# A nanobody against a RusA-like endonuclease

The target was a Holliday junction resolvase RusA-like endonuclease from Alphaproteobacteria.

Target sequence: MTSIHITVPGTPQGKGRARFGNGRTYTPAKTVAYEGLIALAAEQAMGACEKLEGPVFLTITATFDIPKSRAKKVAKTMVNGIAWHTAKPDGDNILKAVGDGLNGIVWKDDSQVAFSKCMKMYGEKPGLDILVEVLP

Starting nanobody, numbered sequentially along the chain: QVKLEESGGGLVQAGGSLRLSCAASGRTFGELMTGWFRQTPGKERELVAAISWDGGTTHYADSVKGRFTISRDNAKSTVYLQMNSLKPEDTAVYYCAAVNLGTKEFYWGPGTQVTVSS

Co-folded model of the target and the binder:
Amino acid sequence: MTSIHITVPGTPQGKGRARFGNGRTYTPAKTVAYEGLIALAAEQAMGACEKLEGPVFLTITATFDIPKSRAKKVAKTMVNGIAWHTAKPDGDNILKAVGDGLNGIVWKDDSQVAFSKCMKMYGEKPGLDILVEVLP
Amino acid sequence: QVKLEESGGGLVQAGGSLRLSCAASGRTFGELMTGWFRQTPGKERELVAAISWDGGTTHYADSVKGRFTISRDNAKSTVYLQMNSLKPEDTAVYYCAAVNLGTKEFYWGPGTQVTVSS
Repeated sequence: MTSIHITVPGTPQGKGRARFGNGRTYTPAKTVAYEGLIALAAEQAMGACEKLEGPVFLTITATFDIPKSRAKKVAKTMVNGIAWHTAKPDGDNILKAVGDGLNGIVWKDDSQVAFSKCMKMYGEKPGLDILVEVLP
Repeated sequence: QVKLEESGGGLVQAGGSLRLSCAASGRTFGELMTGWFRQTPGKERELVAAISWDGGTTHYADSVKGRFTISRDNAKSTVYLQMNSLKPEDTAVYYCAAVNLGTKEFYWGPGTQVTVSS
């Protein structure tokens, strides 16, 4: 099974809502910049590997810093040593940002993503851990 | 077509500073997401810092946060990496990289050696 592991530093972001201006729709600059960071990380992870063919599984672990105001609450609600993140950004928006950042680099077409999941949690090192696996 | 060329590398004592420059040739520099990678022999390249096409958003690896600063001057088609408080573990070949987000085309410079002596 071929797999690619991509690490993206910094607080995870979700795909921002498209905006309308000057007679056209556009993606906010911050969203495009985050997709660019994902693209750079993906290029690093791919190395000399050719784009993946066939169906893929996409697994994202999004790790967020614990806000000081929530430290006690987060500690009390941990489950099996994991502090789950249940605030914005939404997991589906993170999936969208990652998919757009990887498209054309890790795979040719987003339709190849046959299964995807996003887990959001608190931790000490904010970032994305992205695993892409080729299905048999 | 975009060509990237790094400069400013060299030998420096620990605690010192260097400023790397990445000059781009080509008319689309202002559309590119750019960054710096580094690589030591036998290890994978590491993303060190990245900056958006307009300079409005920057990102840093934890290992360099607070010591390195990425910047760009679109009028000069140049990206910079100011490296302060250098450590021997910063020794690596540093590569300038860029990606066009619309086409997903990547461009790489040939790299510049940075060596930090103790």

All structures and binding effects here were computed rather than measured.

## CDR3 and the target helix

Round 1 tried S52F/L101F/F106V, which was predicted to be very harmful. In the starting binder, CDR3's F106 lay against target A39, L40, E43 and I105, while L101 met target V32 and G36. In CDR2, S52 just grazed target A33. The variant could not be placed reliably, so its new contacts were unknown. Valine may have covered too little surface, or the added rings may have crowded the helix.

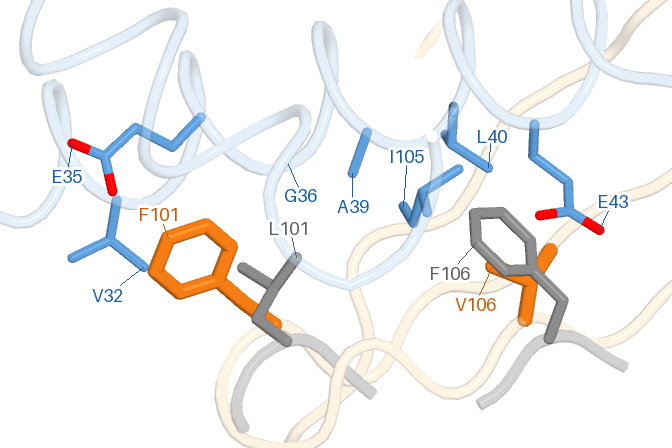
F106V and L101F near target V32, G36, A39, L40, E43 and I105, with old side chains gray, new ones orange and target residues blue. Throughout, dashed lines are the polar contacts of just the one model drawn; the description keeps to bonds found in a majority of the models.

H59M/K104Q/F106L followed in round 2, and the prediction was again severe harm. The binder's H59, in CDR2, had rested on target L37. Its K104, in CDR3, had hydrogen-bonded to the backbone of target D100 and N103 and leaned on target G104 and I105. No dependable pose emerged. Lysine's reach and charge suit backbone carbonyls, and the shorter, neutral glutamine may have been a poor substitute.

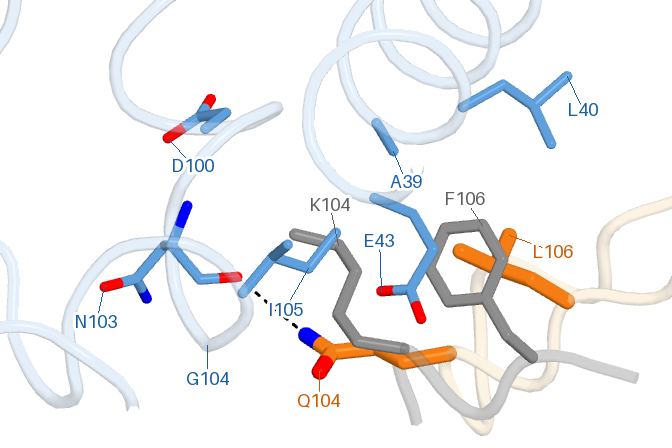
F106L and K104Q with target A39, L40, E43, D100, N103, G104 and I105.

In round 3, T34A/L101F/F106T was predicted to do great harm. The binder's T34, in CDR1, had only brushed target L40. The more suspect changes were a ring at 101 and a small, polar replacement for F106, but with no trustworthy structure, neither could be singled out.

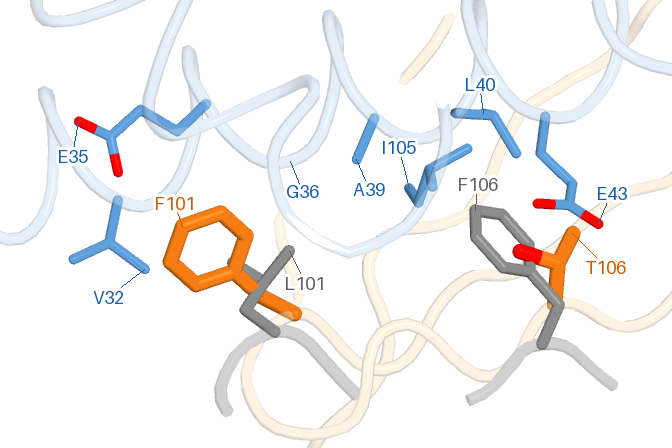
F106T and L101F beside target V32, G36, A39, L40, E43 and I105.

Round 4 brought T34S/V99S/L101H, predicted to be strongly harmful. CDR3's V99 had sat against target L40, and L101 against target V32 and G36. The new arrangement was uncertain, but polar side chains were plausibly poor partners for this nonpolar helix face.

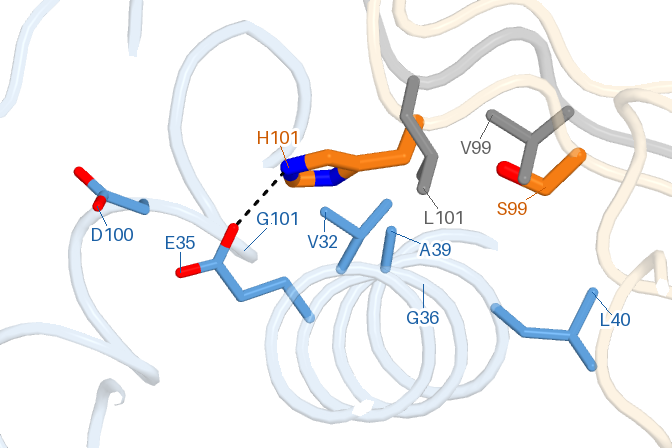
L101H and V99S among target V32, G36, A39, L40, D100 and G101.

For T34V/V99I/F106L, in round 5, the predicted harm was plain but less severe. This time the contacts could be compared. V34 still grazed target L40, and I99 still lay against it. L106, however, kept only target E43, losing A39, L40 and I105. That suggested leucine could not span the patch the ring had covered, although the mutation was not tested alone. The starting design remained the running best.

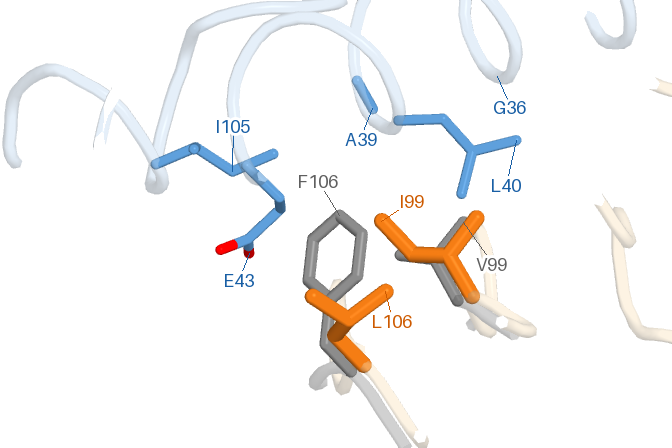
F106L and V99I facing target G36, A39, L40, E43 and I105.

## CDR2 and the neighbors of target L40

Round 6 made T57N/E105R, which was predicted to be helpful and became the running best. In CDR2, N57 touched target A33 just as threonine had. Binder position 105, in CDR3, made no lasting target contact before or after its charge was reversed. The contacts did not explain the gain.

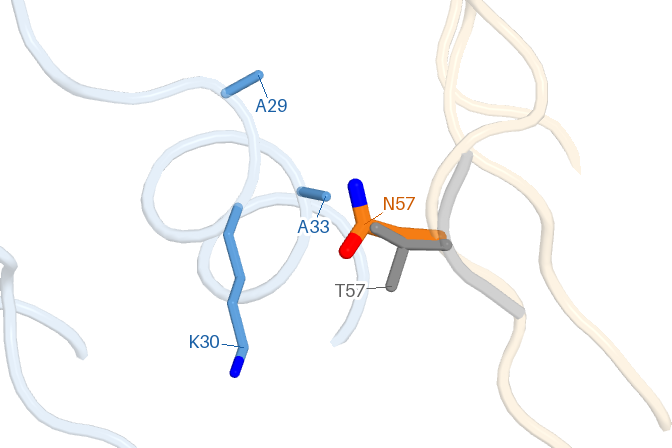
T57N next to target A29, K30 and A33.

On that background, round 7's T34L/L101Y/F106D was predicted to be highly harmful. No pose was convincing. Aspartate put a negative charge where the ring had met nonpolar side chains and target E43, a likely mismatch. The larger residues at binder positions 34 and 101 could also have contributed.

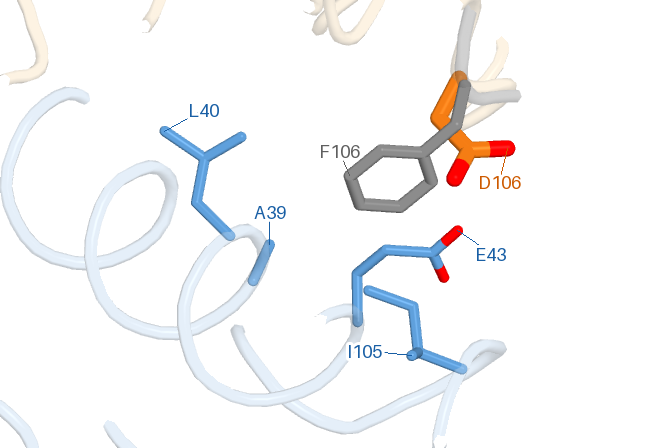
F106D, with the variant laid onto the earlier design's pose, near target A39, L40, E43 and I105.

Serious harm was also predicted for T34K/A50F/K104Y in round 8. The binder's T34 and CDR2's A50 had lightly touched target L40, with A50 also skimming target L37. There may have been little room for larger side chains, and tyrosine removed the amino group that had bonded to the target backbone. The complex was too uncertain to separate these explanations.

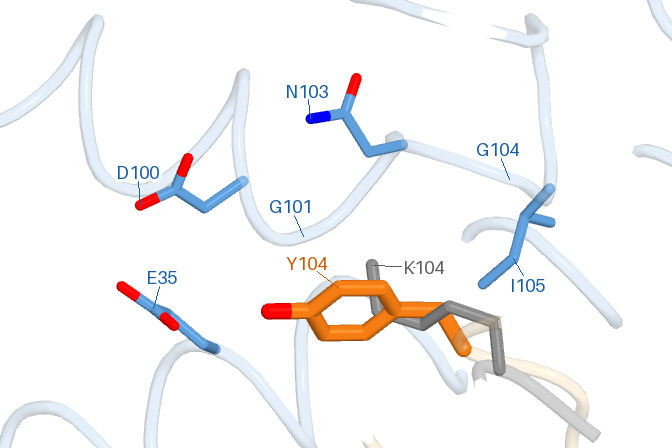
K104Y with target E35, D100, G101, N103, G104 and I105.

Round 9 paired T34F/F106H, predicted to be very harmful. Histidine kept a ring at binder position 106, but a smaller, more polar one, perhaps ill suited to target A39, L40 and I105. Phenylalanine added bulk at 34, where threonine had hardly reached the target. Again the binder found no reliable placement.

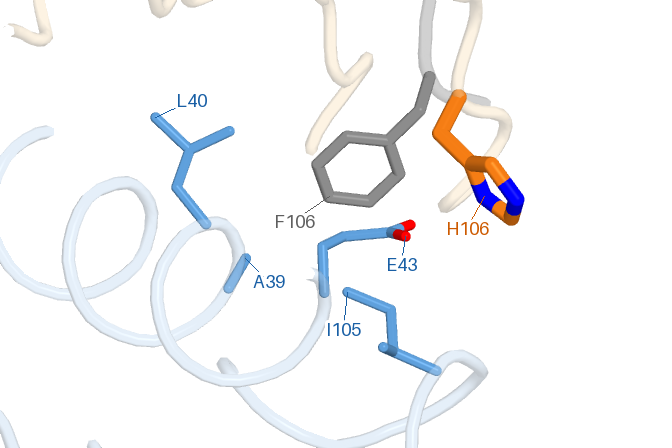
F106H beside target A39, L40, E43 and I105.

## The loop edges and the helix face

In round 10, G30S/G102S/T103V was predicted to be helpful, and it joined the running best. None of these positions, one in CDR1 and two in CDR3, held a steady target contact before or after. Elsewhere, framework L47 gained contacts with target P9 and L37 and gave up its backbone hydrogen bond to target Q44. The binder's M33 lost target L40, and its L101 lost target V32. Replacing two glycines may have restrained the loops and shifted the fit, but that was only an inference.

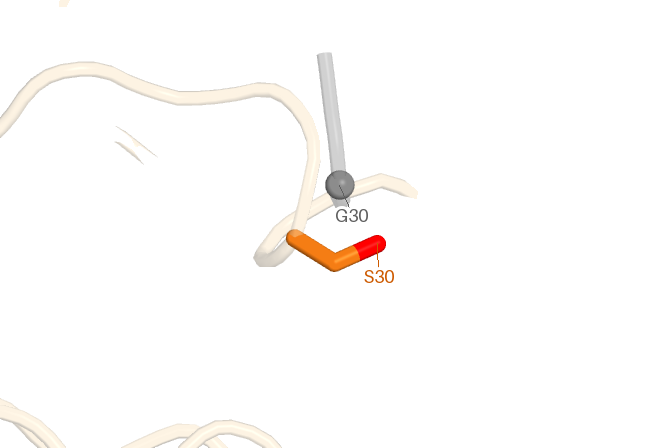
G30S, with no target residue close enough to be drawn.

Round 11 introduced S52G/N57D/L101A and was predicted to be greatly harmful. The binder's S52 and N57 had bordered target A33, while L101 had covered target G36. Glycine leaves a helix surface exposed, and alanine may have been too short to reach it. With the pose unresolved, the CDR2 mutations could not be ruled out.

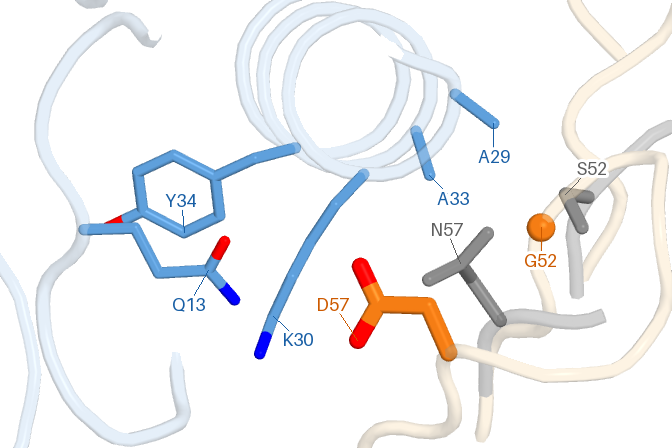
N57D and S52G near target Q13, A29, K30, A33 and Y34.

T34V/G56D/N100R, in round 12, was predicted to be helpful and was carried forward. V34 grazed target L40 as threonine had, while D56 in CDR2 and R100 in CDR3 stayed without steady contacts, like their predecessors. The contacts offered no reason for the gain. Since T34V had also appeared in round 5, its tolerance here strengthened the suspicion that F106L or V99I had caused that loss.

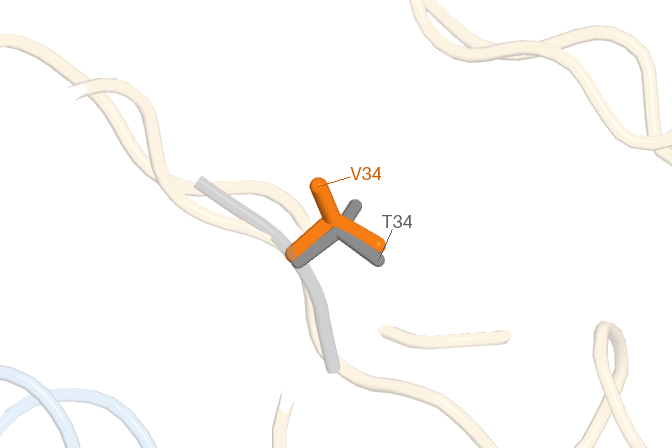
T34V, with no target residue near enough to be shown.

For round 13's L101Q/F106Y, the prediction was heavy harm. Both mutations added polarity: an amide where leucine had covered target G36, and a hydroxyl on the ring that had met target A39, L40, E43 and I105. Burying such groups without partners is costly, though no credible pose was available to test that idea.

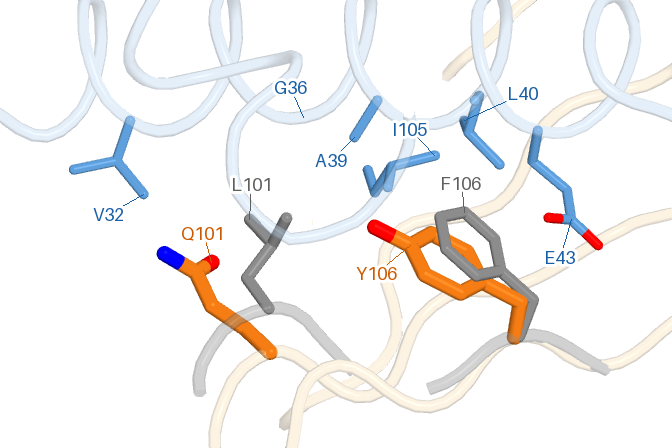
F106Y and L101Q, with the variant laid onto the earlier design's pose, near target V32, G36, A39, L40, E43 and I105.

Round 14 combined G35W/H59M/A98L, predicted to be severely harmful. CDR1's G35 and CDR3's A98 had made only glancing contact with target L40, and H59 had rested on target L37. The variant's position was uncertain. Large side chains at 35 and 98 may have crowded the interface or the nanobody's own fold.

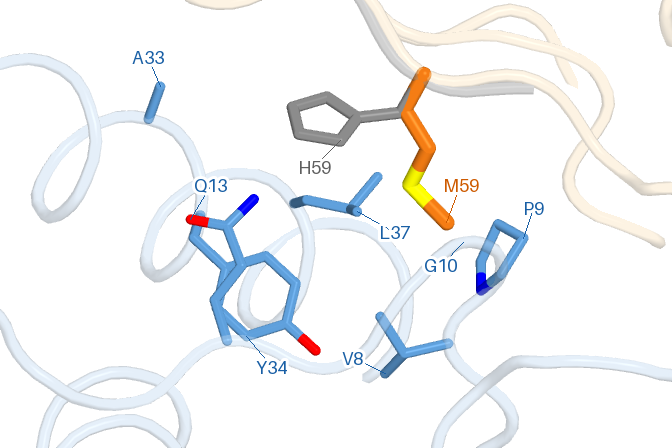
H59M, with the variant laid onto the earlier design's pose, near target P9, G10, Q13, A33, Y34 and L37.

In round 15, T28G/N57D/R105E was predicted to be harmless, about level with the running best, and was not kept. D57 preserved the contact with target A33. Binder positions 28, in CDR1, and 105 still made no steady contacts, and framework W108 lost touch with target Q44. This made N57D a less likely culprit in round 11, and suggested that R105 was not essential.

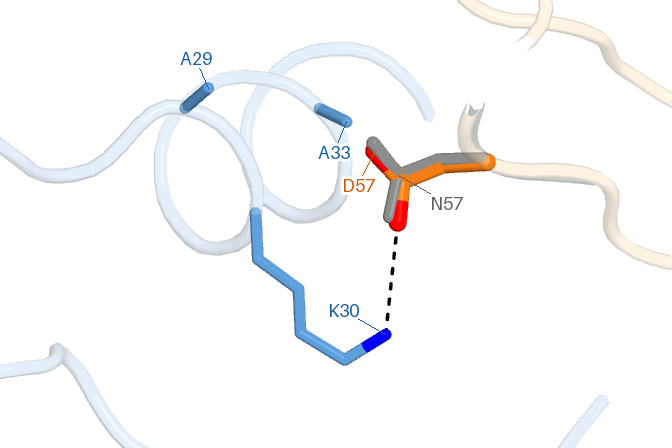
N57D beside target A29, K30 and A33.

## What this target wants

The best design came from round 12 and carried G30S/T34V/G56D/T57N/N100R/G102S/T103V/E105R. Its modelled interface was confident, and it was predicted to bind far better than the start.

Final nanobody: QVKLEESGGGLVQAGGSLRLSCAASGRTFSELMVGWFRQTPGKERELVAAISWDGDNTHYADSVKGRFTISRDNAKSTVYLQMNSLKPEDTAVYYCAAVRLSVKRFYWGPGTQVTVSS

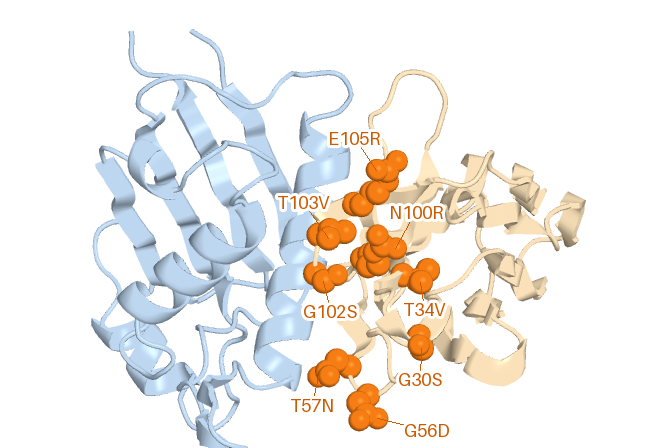
The whole final complex, with the target pale blue, the binder pale orange and side chains that differ from the start as orange spheres.

The predictions favored largely nonpolar coverage of the target helix from V32 to Q44. The binder's F106 spanned target A39, L40, E43 and I105, with V99 on target L40 and L101 over target G36. Binder M33, W53, N57 and H59 covered the stretch from target V32 to L37. The framework took part too, with F37 against target L40 and Q44, and L47 against target P9 and L37.

They also favored hydrogen-bond donors at the margins. The binder's K104 reached the backbone of target D100, G101 and N103, its W108 bonded to target E43, and its R45 made a backbone hydrogen bond with target Q44.

The predictions argued for keeping phenylalanine at binder position 106, leucine at 101 and lysine at 104. Every variant that replaced one fared worse, although none changed it alone. They likewise discouraged bulk at binder positions 34, 35, 50 and 98, and polar replacements against the helix face. The predicted gains came from combined mutations at or beyond the rim, with the central side chains left in place.